User: What is the target, and where is the binding site? The sequences are these.

Target: MRIRKGFKVQFVGGENIILLQGTYGVDTTKIVSFNDTSLLLWRIYENKEFTSEEIAETLVDEFDIEKELAIKDAVNWIDILIRNRLIEQ

Starting minibinder: QRESFLDDLFVENIIPGGKKQKRRDRRIAINLMKRLGIKDEEKAFETKEKFKEQLKKISEDGSISDELLDRFAMIIFIRALERALAAKEAAQQ

The predicted pose of the binder on its target:
Amino acid sequence: MRIRKGFKVQFVGGENIILLQGTYGVDTTKIVSFNDTSLLLWRIYENKEFTSEEIAETLVDEFDIEKELAIKDAVNWIDILIRNRLIEQ
Amino acid sequence: QRESFLDDLFVENIIPGGKKQKRRDRRIAINLMKRLGIKDEEKAFETKEKFKEQLKKISEDGSISDELLDRFAMIIFIRALERALAAKEAAQQ
């Protein structure tokens, strides 16, 4: 899977954000906000293919967290981005 | 043990909320300001208006309504006040 091209993360009011517009032809407007850890993952993976296992390994390596938690968080992070059409499979 | 480490992606679907939602959001912001010791509330809301102008520039095609931009700016402003309050409370321990 990979992160879709063409999205710019902008810094507004201490938030790292993407504004999403026109989802499914409805004027449904969304804000997606990245904390520092999520932004790190976005920056590492924005230009390459990846698996949930790779993201989990990055979380373990960078933050020394338990692998079960890293796997859970990687899957959830990917799921949110897929649901908002920011990751393509 | 944490239930989530990333704690991470805030996603908010925004629809126009009208006058009732604007009053509620303003009340939330004022209560946070009082807890922070901010006395000039109208001056603080100028910061919210700056966020709105930044969001307007990010919305390149102008298709996001002024009402939605105002709500986005208010959400970001409230989150900034919440972060400031959390930092203040942590520093007092």

Expert: The target is a PqqD family protein from Bacteroidales, possibly a single domain of it. Its site spans strands carrying V12, E15, L19 and K30 to F34, nearby loops with G13, Q21 and T29, and helices bearing T37, W77 and I80. The 93-residue binder meets it with loops, a short strand and two helices. All structures and binding changes here come from computation, not measurement.

User: Each round makes one substitution in the best design so far. Would the binder's I14→V variant bind better or worse than the start?

Expert: Better, by prediction. This loop residue keeps its backbone hydrogen bond to target T29, and valine also rests against that threonine. Elsewhere, binder I75 gains contact with target I31, while binder L55 leaves target L19. The shorter side chain may settle more easily here. V14 is carried forward.

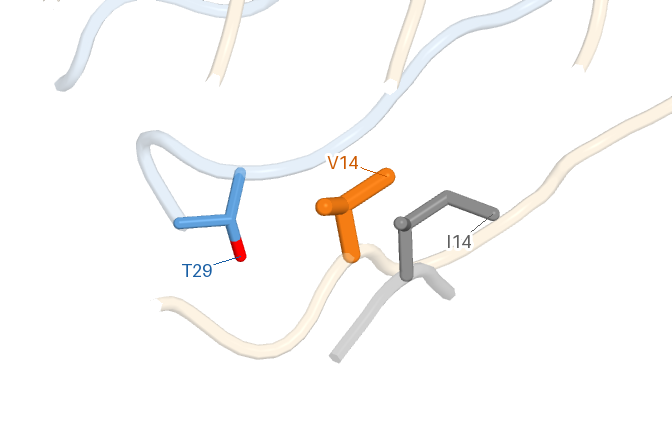
I14→V beside target T29, with the old side chain gray, the new one orange and the target blue. In every panel, a dashed line is a polar contact in that particular model; only those that persist from model to model count as bonds in the text.

User: What's the verdict on F51→K?

Expert: Unfavourable, with weaker predicted binding. Lysine, in the binder's second helix, touches target V12 and G13 as phenylalanine does, but binder I75 and I76 lose contact with target I31. A flexible, charged chain probably covers this nonpolar patch less well than an aromatic ring. The substitution is not kept.

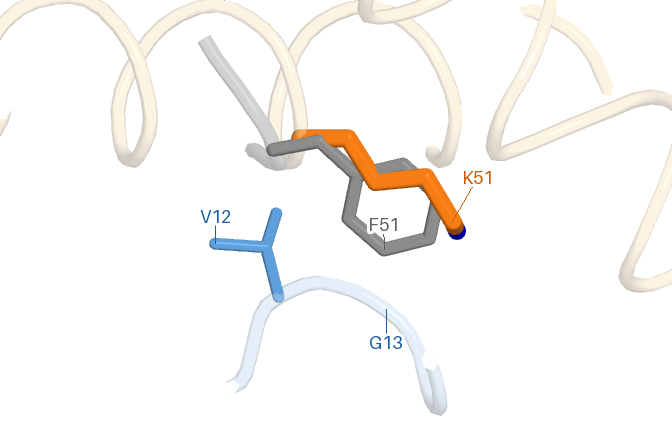
F51→K with target V12 and G13.

User: Is complex formation favoured or disfavoured by F51→N?

Expert: Disfavoured, in the model. Asparagine reaches target V12 but not G13, and binder R83 loses its hold on target G13 and G14. With both polar replacements faring worse, the position appears to prefer a large hydrophobic group. F51 stays.

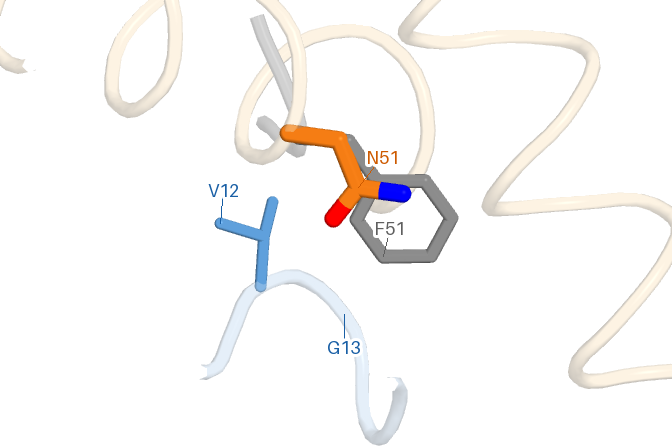
F51→N with target V12 and G13.

User: Would L68→I bind better or worse than the best design so far?

Expert: Neither; it is predicted to be about the same. Both isomers lie against target T29 from the binder's third helix, so the branching seems to matter little. Leucine is kept.

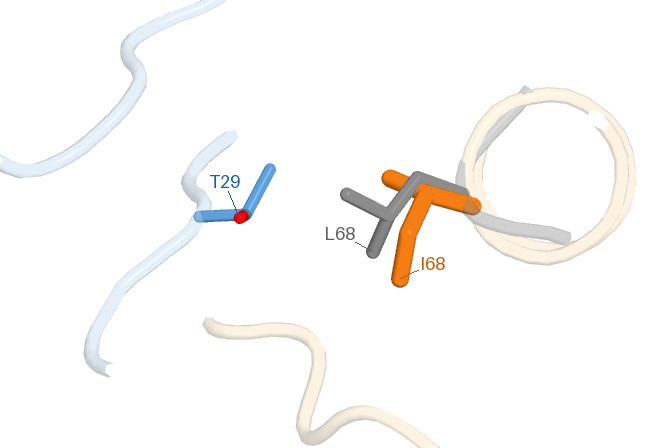
L68→I with target T29.

User: What's the verdict on R71→Q?

Expert: Favourable: predicted binding improves. Neither arginine nor glutamine makes a lasting contact with the target from this spot in the third helix, so the contacts don't explain the gain. Removing a positive charge might act indirectly. Q71 joins V14 in the best design so far.

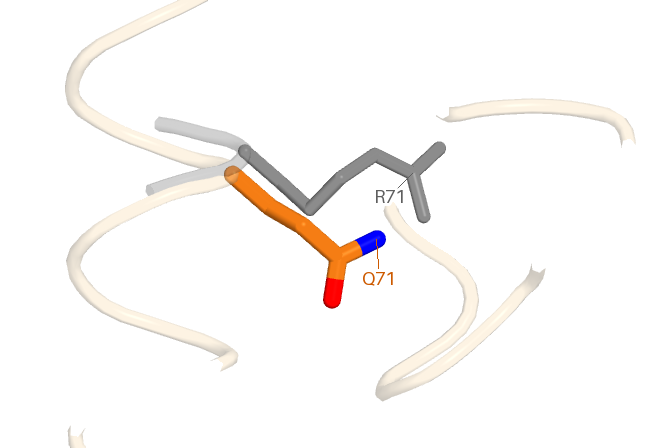
R71→Q, with no target residue near enough to draw.

User: Is the complex favoured or disfavoured by I15→R?

Expert: Disfavoured, according to the prediction. Neither side chain engages the target consistently from this loop, and the reason is unclear from the contacts. Arginine may shift the loop beside the binder's strand. I15 remains.

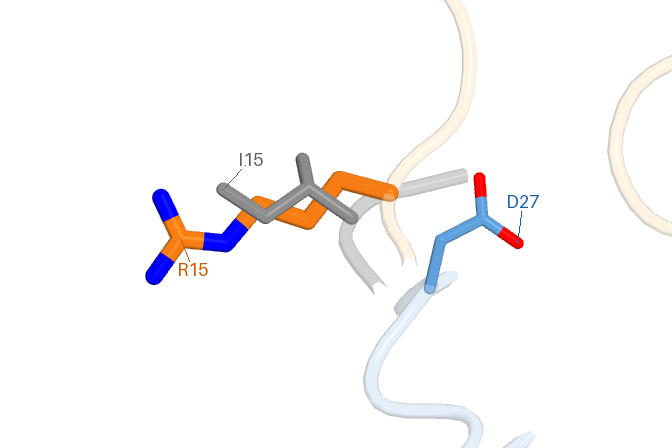
I15→R near target D27.

User: Would the R83→Q variant bind the target better or worse than the best design so far?

Expert: Worse, as modelled. From the third helix, arginine forms a salt bridge with target E15, hydrogen bonds to the backbone of target G13 and leans on target G14. Glutamine offers only a hydrogen bond to E15. It likely lacks the charge and reach to hold both the acid and the glycine turn, so R83 stays.

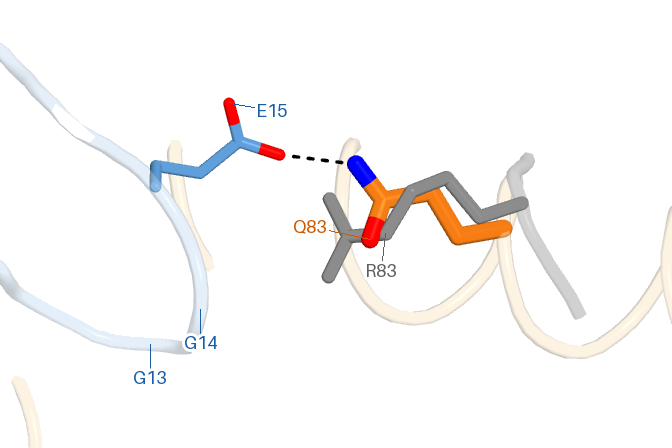
R83→Q with target G13, G14 and E15.

User: What's the verdict on L6→F?

Expert: Unfavourable; binding is expected to weaken. Leucine, in the binder's opening loop, nestles among target T37, S38, D73 and W77. Phenylalanine gives up S38 and reaches target L41 and L59. Touching more residues need not mean fitting better, and the rigid ring may be too bulky for this pocket. L6 is retained.

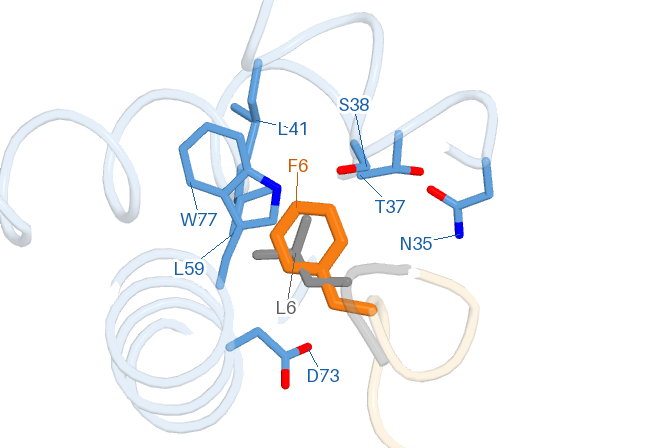
L6→F among target T37, S38, L41, L59, D73 and W77.

User: Does D61→P favour or disfavour the complex?

Expert: Neither; predicted formation is unaffected. This loop position stays clear of the target with either residue, and it apparently tolerates both the lost charge and the stiffer backbone. D61 stays.

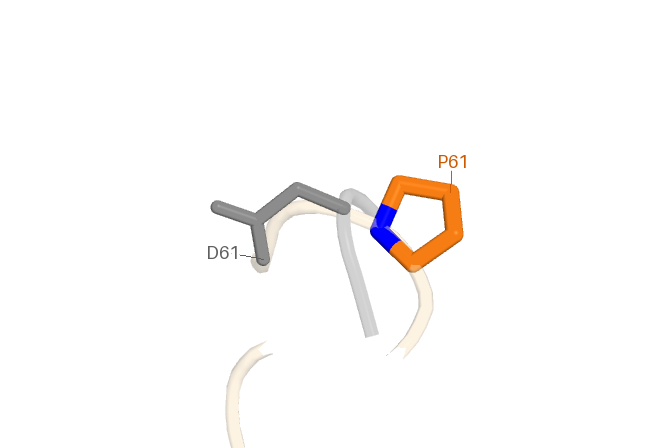
D61→P, with no target residue within drawing range.

User: Would V14→I, restoring the original residue, bind better or worse?

Expert: About the same, in the prediction. Both residues make the backbone hydrogen bond to target T29, though binder I64 loses contact with target L19. With Q71 present, valine shows no clear advantage, so its earlier gain may depend on context and deserves caution. V14 is kept.

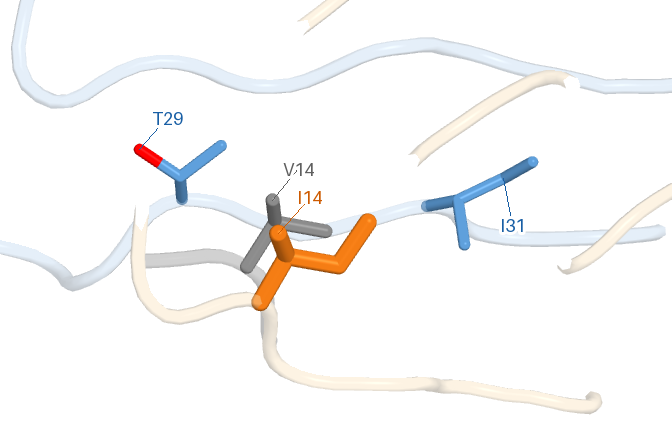
V14→I with target T29 and I31.

User: What's the verdict on E12→W?

Expert: Neutral, with computed binding essentially unchanged. This strand residue keeps its backbone pairing with target I31, and tryptophan adds side-chain contact with target E15, I31 and S33. Meanwhile, binder F10 and V11 lose their packing against target S33 and V32, respectively. The gains and losses may cancel, and E12 remains.

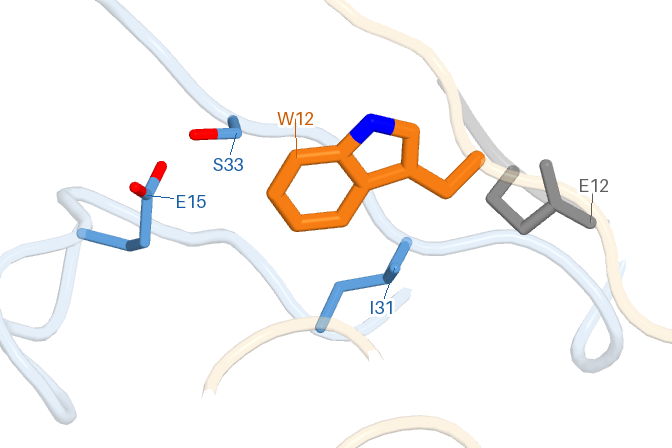
E12→W with target E15, I31 and S33.

User: Is complex formation favoured or disfavoured by P16→L?

Expert: Strongly disfavoured: predicted binding is far worse. Proline sits against target T29, whereas leucine finds no stable partner, and binder I75 comes away from target I31. Proline also restricts the backbone, so it may shape the loop just beyond the paired strand. P16 stays.

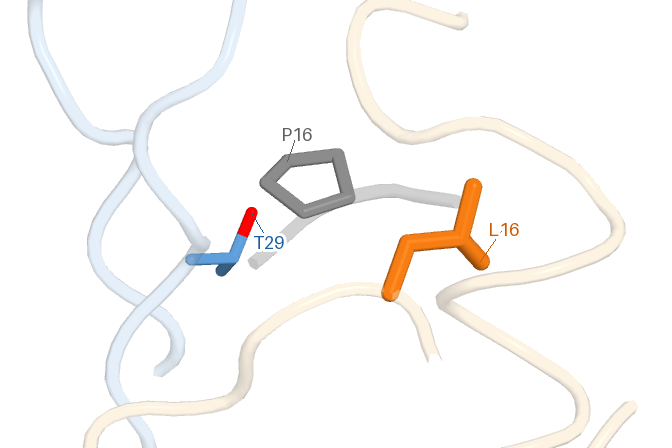
P16→L with target T29.

User: Would S63→Q bind better or worse?

Expert: Neither, by prediction. This loop residue hydrogen bonds to target Q21 through the backbone in both versions, which probably explains why the longer side chain makes little difference. Serine is retained.

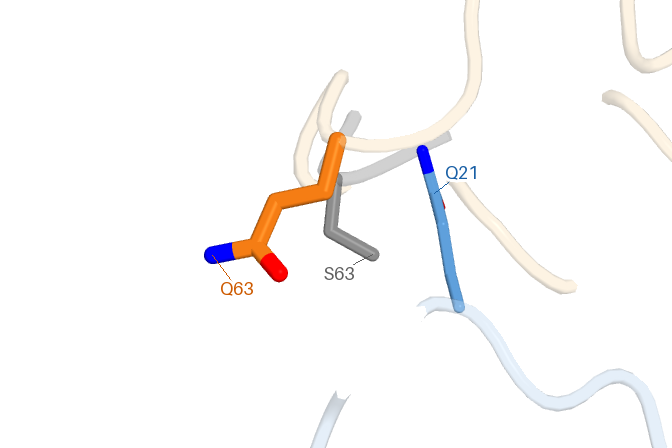
S63→Q with target Q21.

User: What's the verdict on N13→Q?

Expert: Neutral in the model. At the end of the binder's strand, asparagine hydrogen bonds to target T28. Glutamine bonds to target D27 and T29 instead and lies along T29 and K30, while binder I75 and I76 lose touch with target I31. This looks like an even exchange, and N13 stays.

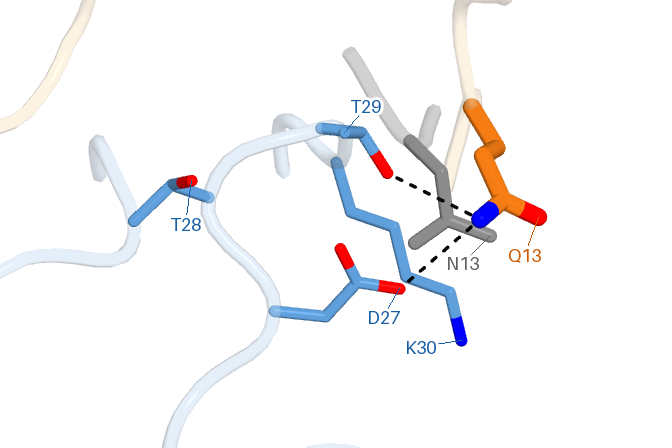
N13→Q with target D27, T28, T29 and K30.

User: Is the complex favoured or disfavoured by I75→G?

Expert: Disfavoured, as computed. Isoleucine in the third helix covers target I31, and glycine has no side chain to do so. The backbone hydrogen bond between binder V14 and target T29 also disappears. Lost hydrophobic packing and a more flexible helix could both contribute. I75 remains.

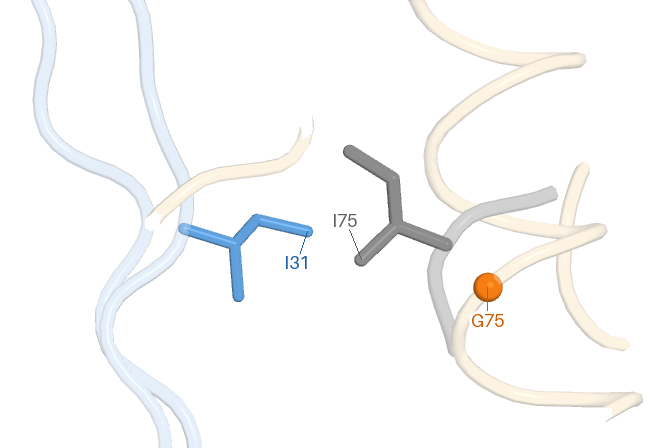
I75→G with target I31.

User: Would L9→Q bind better or worse?

Expert: Worse, the prediction says. Leucine, just before the binder's strand, fills a hydrophobic pocket of target F34, W77, I80 and L81. Glutamine trades those contacts for a hydrogen bond to target S38, and binder F5 shifts away from target F63. A polar bond is probably poor compensation for leaving that pocket unfilled. L9 is kept.

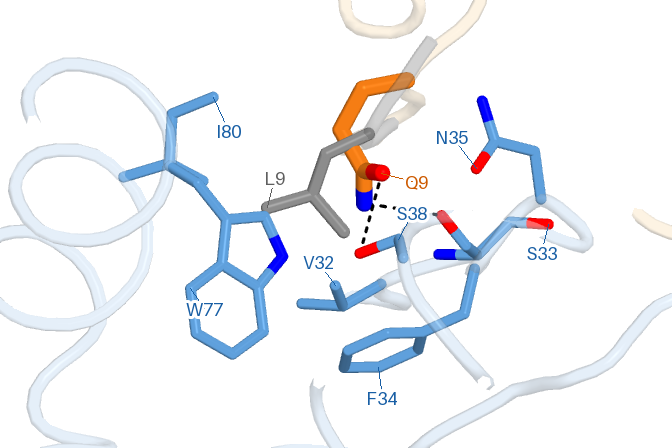
L9→Q with target F34, S38, W77 and I80.

User: Which design comes out best overall?

Expert: The one carrying the substitutions I14→V and R71→Q. It is predicted to bind far better than the start, and its interface is modelled with confidence.

Final design: QRESFLDDLFVENVIPGGKKQKRRDRRIAINLMKRLGIKDEEKAFETKEKFKEQLKKISEDGSISDELLDQFAMIIFIRALERALAAKEAAQQ

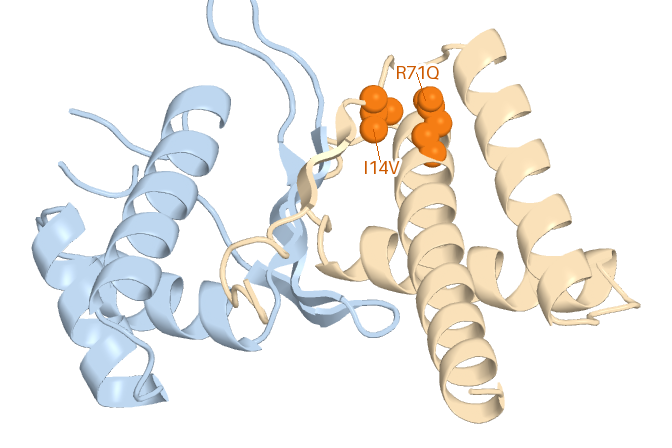
The final complex, with the target pale blue, the binder pale orange and the side chains changed from the start as orange spheres.

User: What does this target want from a binder?

Expert: The predictions favour a strand paired along the target's edge, with hydrophobic side chains on either side. The backbones of binder F10, E12 and V14 bond to target S33, I31 and T29, respectively. Proline is preferred to leucine at binder position 16, just beyond them.

On the target's helical side, the models favour leucine at binder positions 6 and 9, both against target W77, with binder F5 alongside. On the other side, they favour an aromatic ring at binder position 51, near target V12 and G13, and a hydrophobic side chain at 75, over target I31. Binder F72 and I76 share that surface, though neither is tested. Arginine is preferred at binder position 83, joining binder R79 in salt bridges to target E15.

Glutamine is favoured over arginine at binder position 71 for reasons the contacts leave open, while positions 12, 13, 14, 61, 63 and 68 tolerate the alternatives tried. The predictions argue against polar residues at binder positions 9 and 51, a ring at 6, arginine at 15, glycine at 75, and giving up the proline at 16 or the charge at 83.